Researcher: The target is Dinitrogenase iron-molybdenum cofactor, with this sequence: MKIAVPSADDRGLDSEVGRHFGRVPYYTIVSVEDDAIKEVEVVRNPFIEHQPGQIPSFLRQKGVDVIIAYGVGRRAREFFNALGISVITGAYGKVGEVVESYIRGSIRTDESWEEGPEFHRHKMGKGSRKCRDIW

The starting binder is: GDDDDSGKVLKIRASPRLARLIRRYHRRHPELFGENGNFLYDSVVYRGRRYYFYIFYDPRRPNDPFVIFYSEDPDITEEEAQRILEAFLEAQ

Modelled complex:
Amino acid sequence: MKIAVPSADDRGLDSEVGRHFGRVPYYTIVSVEDDAIKEVEVVRNPFIEHQPGQIPSFLRQKGVDVIIAYGVGRRAREFFNALGISVITGAYGKVGEVVESYIRGSIRTDESWEEGPEFHRHKMGKGSRKCRDIW
Amino acid sequence: GDDDDSGKVLKIRASPRLARLIRRYHRRHPELFGENGNFLYDSVVYRGRRYYFYIFYDPRRPNDPFVIFYSEDPDITEEEAQRILEAFLEAQ
């Protein structure tokens, strides 16, 4: 199983989970076998500005099965789901701690992530201009 | 715009015809299918609107390609998306 975590820098398991799945400089890709971390790969986000679906497709090509992130907008979640990638939202803190908590089935999530300005426009209806595109 | 919540993402299982067109496209232009030879991102203009699509094709499983199709028009149907894809691929 491969788990991707949007990461604030290139320190792998010691990095922090980024707030936006697509606006991070790196992805930490963690291979898990027998409920243990076997391999860690850090990849640079190849997109300065991306089109819809580019990041989900990039991670699919890396063989990612699960993305563990803080914020992932509805359109992005639809792309991930269509590609067979499971999405965990609301994750925060150290990448390694988040991944190990997920393996144990004890991951804690901040359910308020969707109330952030980049994600909130659904609640404010069509006219909300405070949220930007997630993609 | 600010209407990115109104778009539509479709997963299109290739019909036998669409699968044959994808195989032909891969055969003619293998360089377009990325580093691993199994993925293509592209777009097409159809009746004044741009559509985005992601072709997943594994040469070891040539009868099972699929396409992720994105439209800013939330009313687009899978049938319309398949027609757009077929028209694009016929022209290649």

Modeller: Every structure and effect on binding here is a model's prediction, with no experimental measurement behind it.

Researcher: The binder's Tyr41, on strand 2, rests against target Gln51 and Gln54. What does Y41H do?

Modeller: Predicted binding is essentially unchanged, so the starting binder remains the current lead. Histidine keeps the Gln54 contact and hydrogen-bonds to Gln51, perhaps making up for its smaller ring.

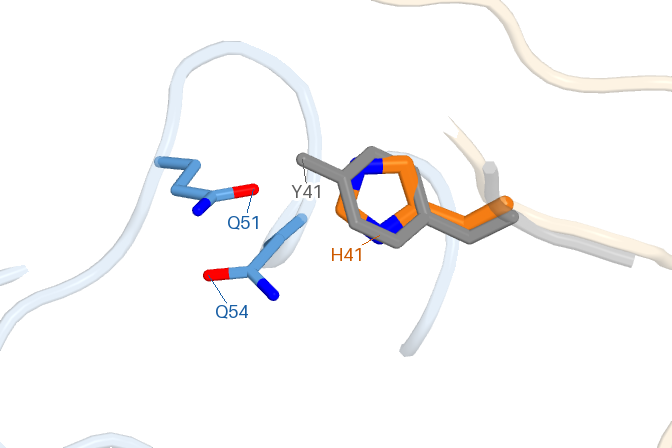
Y41H, with the old side chain in gray, the new one in orange, and target Gln51 and Gln54 in blue. These views use one predicted model apiece and draw its polar contacts as dashes; a bond that most other predictions lack is treated as absent in the text.

Researcher: On the same strand, Phe39 lies against target Ser57 and Gln61. What about F39I?

Modeller: Predicted affinity stays about level, and the substitution is not kept. Isoleucine retains only Gln61. Nearby, binder Tyr54 gains packing against target Pro52 and Gln54 while binder Tyr41 leaves that glutamine, so gains and losses may cancel.

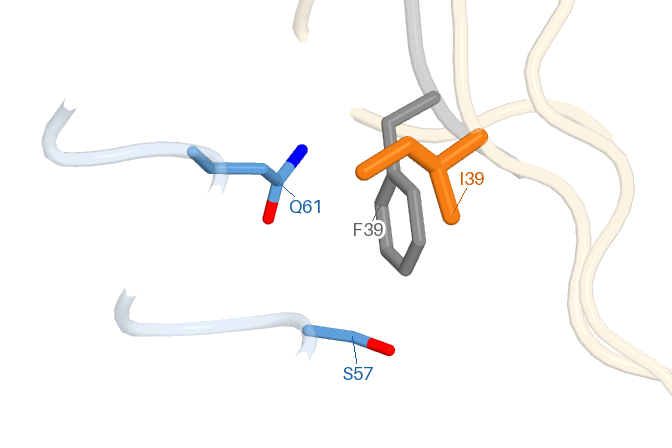
F39I with target Ser57 and Gln61.

Researcher: Binder Tyr70, on strand 4, contacts target Pro52, Arg75 and Phe79, and hydrogen-bonds to the arginine. How does Y70Q fare?

Modeller: It is predicted to destabilize the complex, so tyrosine stays. This design cannot be placed reliably on the target, leaving its contacts unknown. Glutamine can form hydrogen bonds, but probably cannot replace a broad ring against proline and phenylalanine.

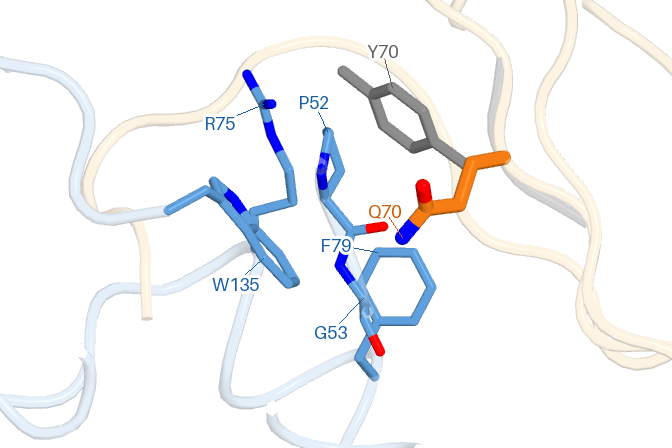
Y70Q laid onto the earlier design's pose, with target Pro52, Arg75 and Phe79.

Researcher: Also on strand 4, Phe66 only grazes target Leu83. What happens with F66T?

Modeller: There is no clear change in predicted binding, and the current lead stands. Threonine just brushes target Arg60, and binder Phe56 takes over from Tyr54 in contacting target Ser57. Position 66 appears too peripheral to matter much.

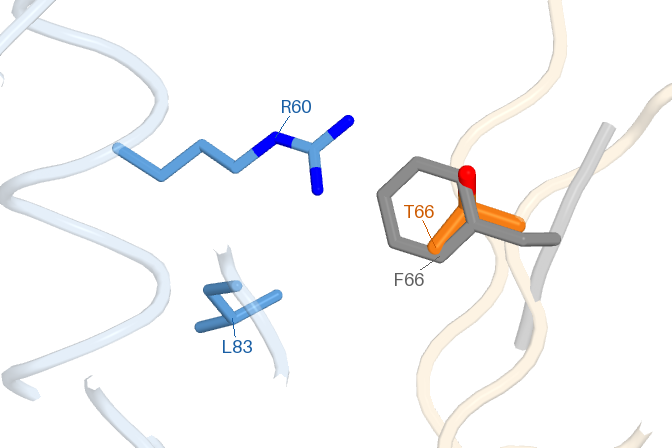
F66T with target Arg60 and Leu83.

Researcher: Y41S/I68W changes both binder Tyr41, beside target Gln51 and Gln54, and binder Ile68, which meets target Phe79, Ala82 and Leu83 from strand 4. What is the result?

Modeller: Predicted affinity decreases, and neither substitution is kept. The binding arrangement is too uncertain to describe. Tryptophan may crowd the hydrophobic patch, or serine may offer too little surface, but their effects cannot be separated.

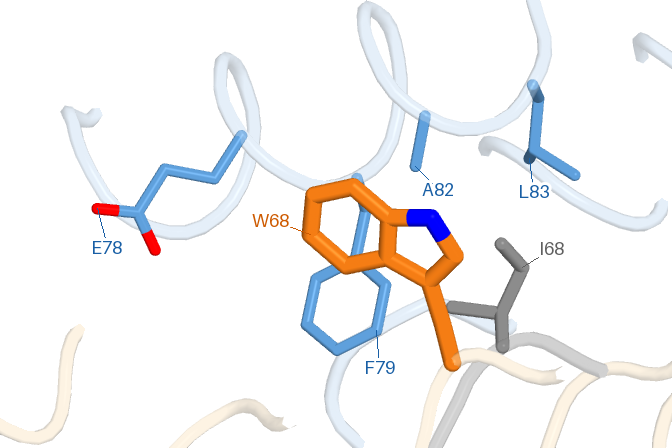
I68W with target Glu78, Phe79, Ala82 and Leu83.

Researcher: And Y41N alone, replacing the tyrosine next to those two target glutamines?

Modeller: Predicted binding is about the same, so the current lead keeps Tyr41. Asparagine makes only glancing contact with target Gln54. Together with the histidine design, this suggests that the tyrosine ring contributes little in this pose.

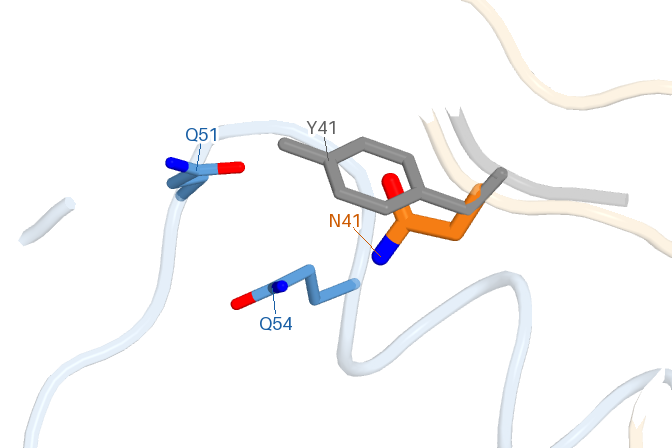
Y41N with target Gln51 and Gln54.

Researcher: Binder Tyr54, on strand 3, hydrogen-bonds to the backbone of target Pro52 and touches Gly53, Ser57 and Phe79. What does Y54I do?

Modeller: Predicted affinity increases greatly, and this design becomes the current lead. The binder shifts, setting Ile54 against target Phe79 and Leu83. Binder Tyr41 takes over the bond to Pro52, Phe39 reaches target Arg60, and Asp5 gains a salt bridge to target Arg74, although Lys11 loses its bond to the backbone of target Ala82. A compact, branched side chain probably suits this hydrophobic patch and lets its neighbours settle differently.

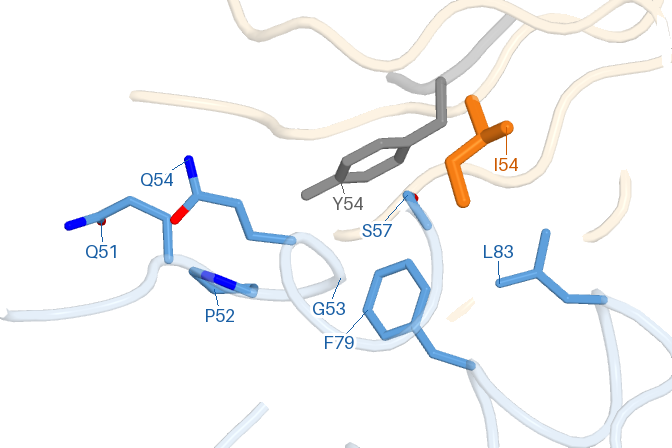
Y54I with target Pro52, Gly53, Ser57, Phe79 and Leu83.

Researcher: Further along strand 3, Phe56 now leans on target Leu83. What about F56L?

Modeller: It is predicted to stabilize the complex substantially, so it joins Y54I in the current lead. Leu56 has no persistent target contact in this design. Binder Phe39 gains contact with Leu83 and Lys11 with target Ala82, while Asp5 loses its packing against target Arg74. The benefit may be indirect, with the smaller side chain leaving room for others.

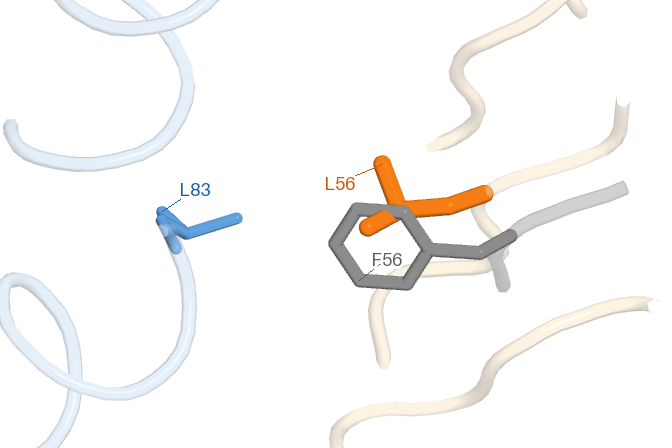
F56L with target Leu83.

Researcher: Binder Tyr41 now bonds to the backbone of target Pro52 and lies along Gly53, Gln54 and Ser57. How does Y41W compare?

Modeller: Predicted binding is reduced, and tyrosine is retained. Tryptophan preserves the backbone bond and the Gly53 and Gln54 contacts, but trades Ser57 for target Gln51. The larger ring may fit this surface less comfortably.

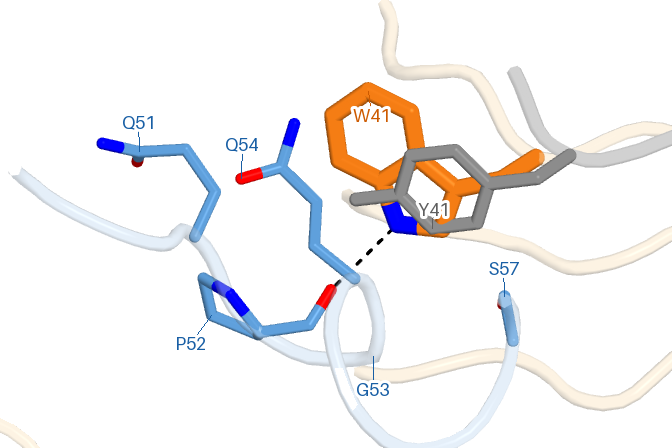
Y41W with target Gln51, Pro52, Gly53, Gln54 and Ser57.

Researcher: Gly34, in a binder loop, scarcely reaches target Gln61. What comes of G34Y?

Modeller: Predicted affinity decreases, so glycine stays. Tyrosine does settle against Gln61, and binder Asp5 regains packing against target Arg74, but binder Phe39 loses target Leu83. The loop may need glycine's backbone freedom more than an added contact.

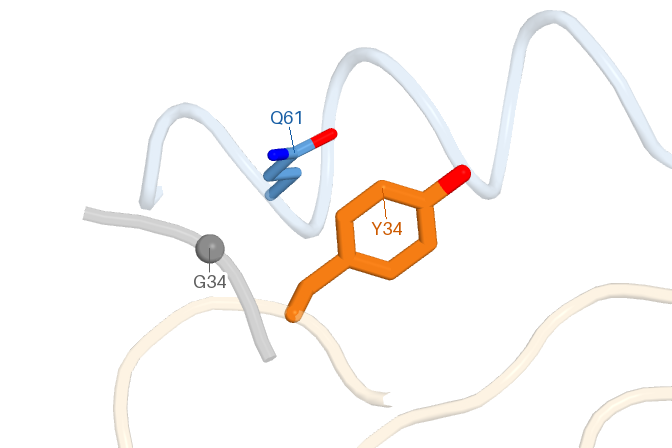
G34Y with target Gln61.

Researcher: His26, in the binder's first helix, has no lasting contact with the target. What does H26Y do?

Modeller: It is predicted to destabilize the complex severely and is set aside. Tyrosine makes no lasting contact either, and binder Phe39 again loses target Leu83. The contacts do not explain so large an effect, which might arise within the binder's own fold.

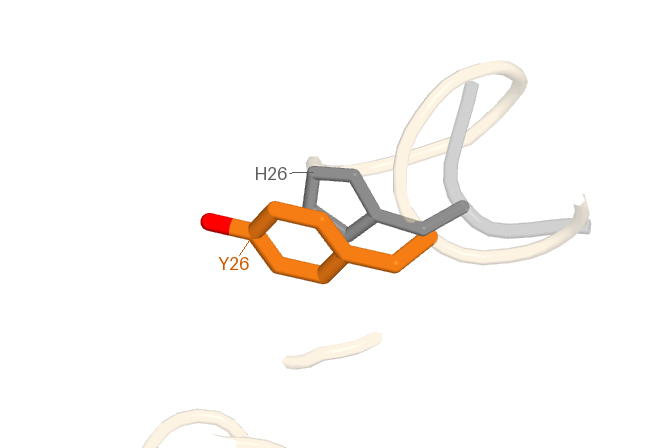
H26Y, with no target residue near enough to draw.

Researcher: In the binder's N-terminal loop, Asp3 hydrogen-bonds to target His20 and touches Phe119. And D3L?

Modeller: Predicted binding is sharply reduced, leaving the current lead as it was. Leucine finds no stable partner, and the pose shifts, bringing binder Tyr70 against target Trp135. Aspartate probably helps anchor the loop through polar interactions that a hydrocarbon side chain cannot make.

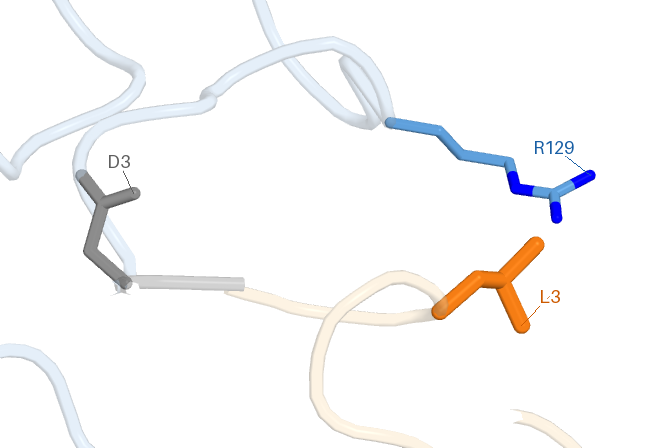
D3L with target Arg129, the old binder laid onto the new pose.

Researcher: Binder Ser6, in that loop, just skims target Arg74, while binder Phe39 contacts target Ser57, Arg60, Gln61 and Leu83. What happens with S6N/F39N?

Modeller: Predicted binding is improved, and both substitutions enter the current lead. Asn6 lightly touches target Arg74 and His122. Asn39 hydrogen-bonds to Ser57 and rests against Gln61, bonding to it through its own backbone. Elsewhere in the binder, Asp5 gains a salt bridge to target Arg75, Lys11 recovers its bond to target Ala82, and Ile54 reaches target Ser57, while Tyr70 loses its bond to Arg75. The added polar interactions may explain the gain, but neither substitution can be credited alone.

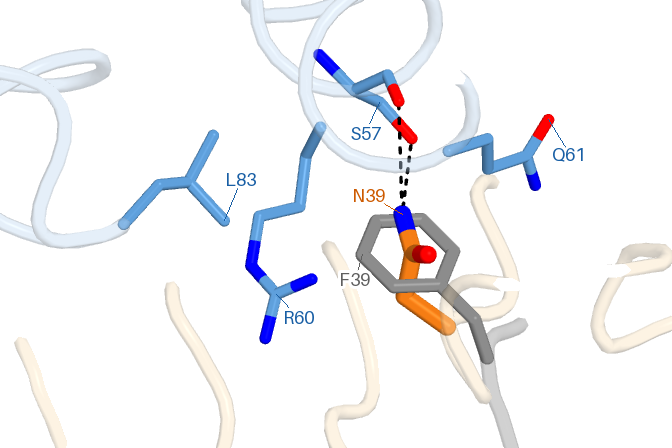
F39N with target Ser57, Arg60, Gln61 and Leu83.

Researcher: With binder Asn39 bonded to target Ser57 and Gln61, what does N39I do?

Modeller: Predicted affinity holds roughly steady, and the current lead keeps asparagine. Isoleucine gives up those bonds to lie against target Arg60, and binder Lys11 loses its bond to target Ala82. Asparagine's hydrogen bonds therefore seem dispensable, perhaps because nonpolar contact can replace them.

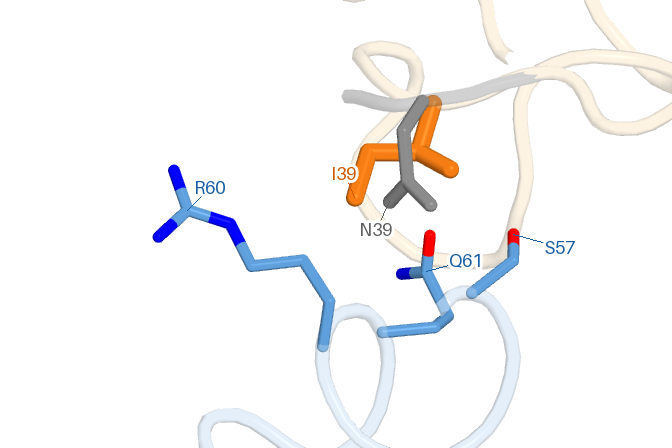
N39I with target Ser57, Arg60 and Gln61.

Researcher: Binder Ile54 sits against target Ser57, Phe79 and Leu83. How does I54F fare?

Modeller: The substitution is predicted to destabilize the complex, so isoleucine stays. Phenylalanine keeps those partners and adds target Arg60, but the binder moves. Despite some new contacts elsewhere, its Asp5 loses the salt bridge to target Arg75 and its Lys11 the bond to target Ala82. Since tyrosine also does worse than isoleucine, an aromatic ring here probably forces a less favorable pose.

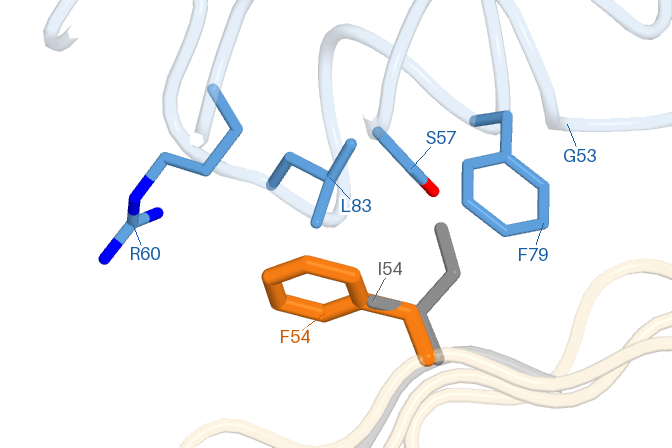
I54F with target Gly53, Ser57, Arg60, Phe79 and Leu83.

Researcher: Binder Asp3 now hydrogen-bonds to the backbones of target Gly73 and Arg75, and binder Asp5 forms salt bridges with target Arg74 and Arg75. What about D3G/D5L?

Modeller: Predicted affinity decreases steeply, and the pair is dropped. The pose shifts, Gly3 hardly reaches Arg74, Leu5 has no consistent partner, and binder Gly7 loses its backbone bond to Arg74. Removing negative charge beside these arginines is a likely cause, though each substitution's share is unknown.

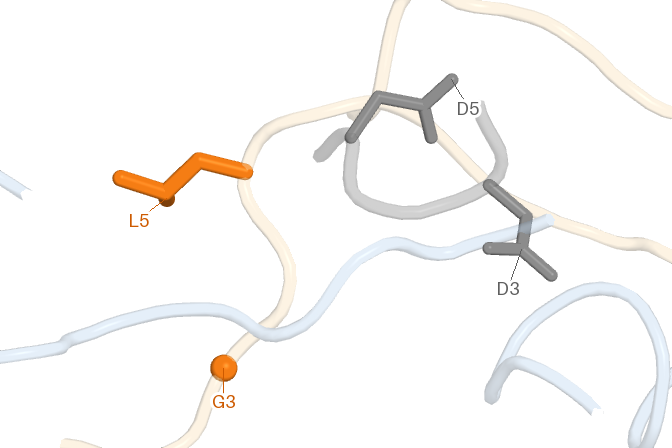
D3G/D5L, with the old binder laid onto the new pose and no target residue near enough to draw.

Researcher: Which design is best overall?

Modeller: The one carrying S6N/F39N/Y54I/F56L, whose predicted binding is greatly improved over the start and whose interface is modelled with confidence. Its sequence is: GDDDDNGKVLKIRASPRLARLIRRYHRRHPELFGENGNNLYDSVVYRGRRYYFIILYDPRRPNDPFVIFYSEDPDITEEEAQRILEAFLEAQ

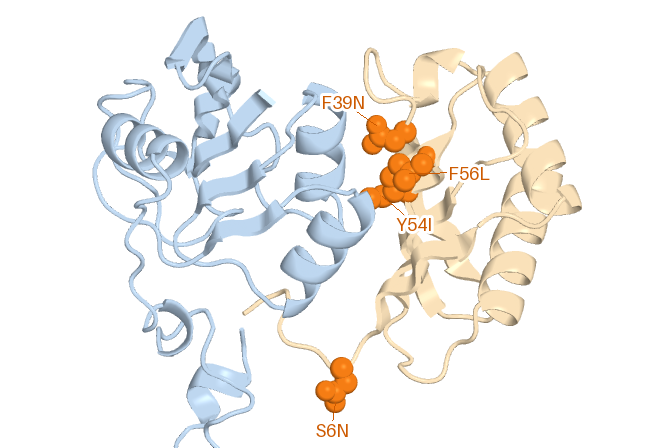
The whole final complex, with the target pale blue, the binder pale orange, and side chains that differ from the start as orange spheres.

Researcher: What does this target want from a binder?

Modeller: The predictions favor compact hydrophobic side chains over the target's Phe79, Ala82 and Leu83. The binder's strands supply Val9, Ile54, Leu56 and Ile68, with the clearest evidence at 54 and 56, where aromatic residues do worse. At position 70, tyrosine is favored over glutamine and spans target Pro52, Arg75 and Phe79.

They also favor an acidic N-terminal loop, with binder Asp3 and Asp5 engaging the target from Gly73 to Arg75. Binder Asp2 adds a salt bridge to target Arg23, though no design tests it. Positions 39 and 41 are more permissive: asparagine and isoleucine are comparable at 39, as are tyrosine, histidine and asparagine at 41 in the starting pose.

The predictions argue against stripping the loop's acidic residues, placing tryptophan at 41, or putting tyrosine at 26 or 34. On this target, a side chain that lets the rest of the interface settle appears to be worth more than one that simply touches more residues.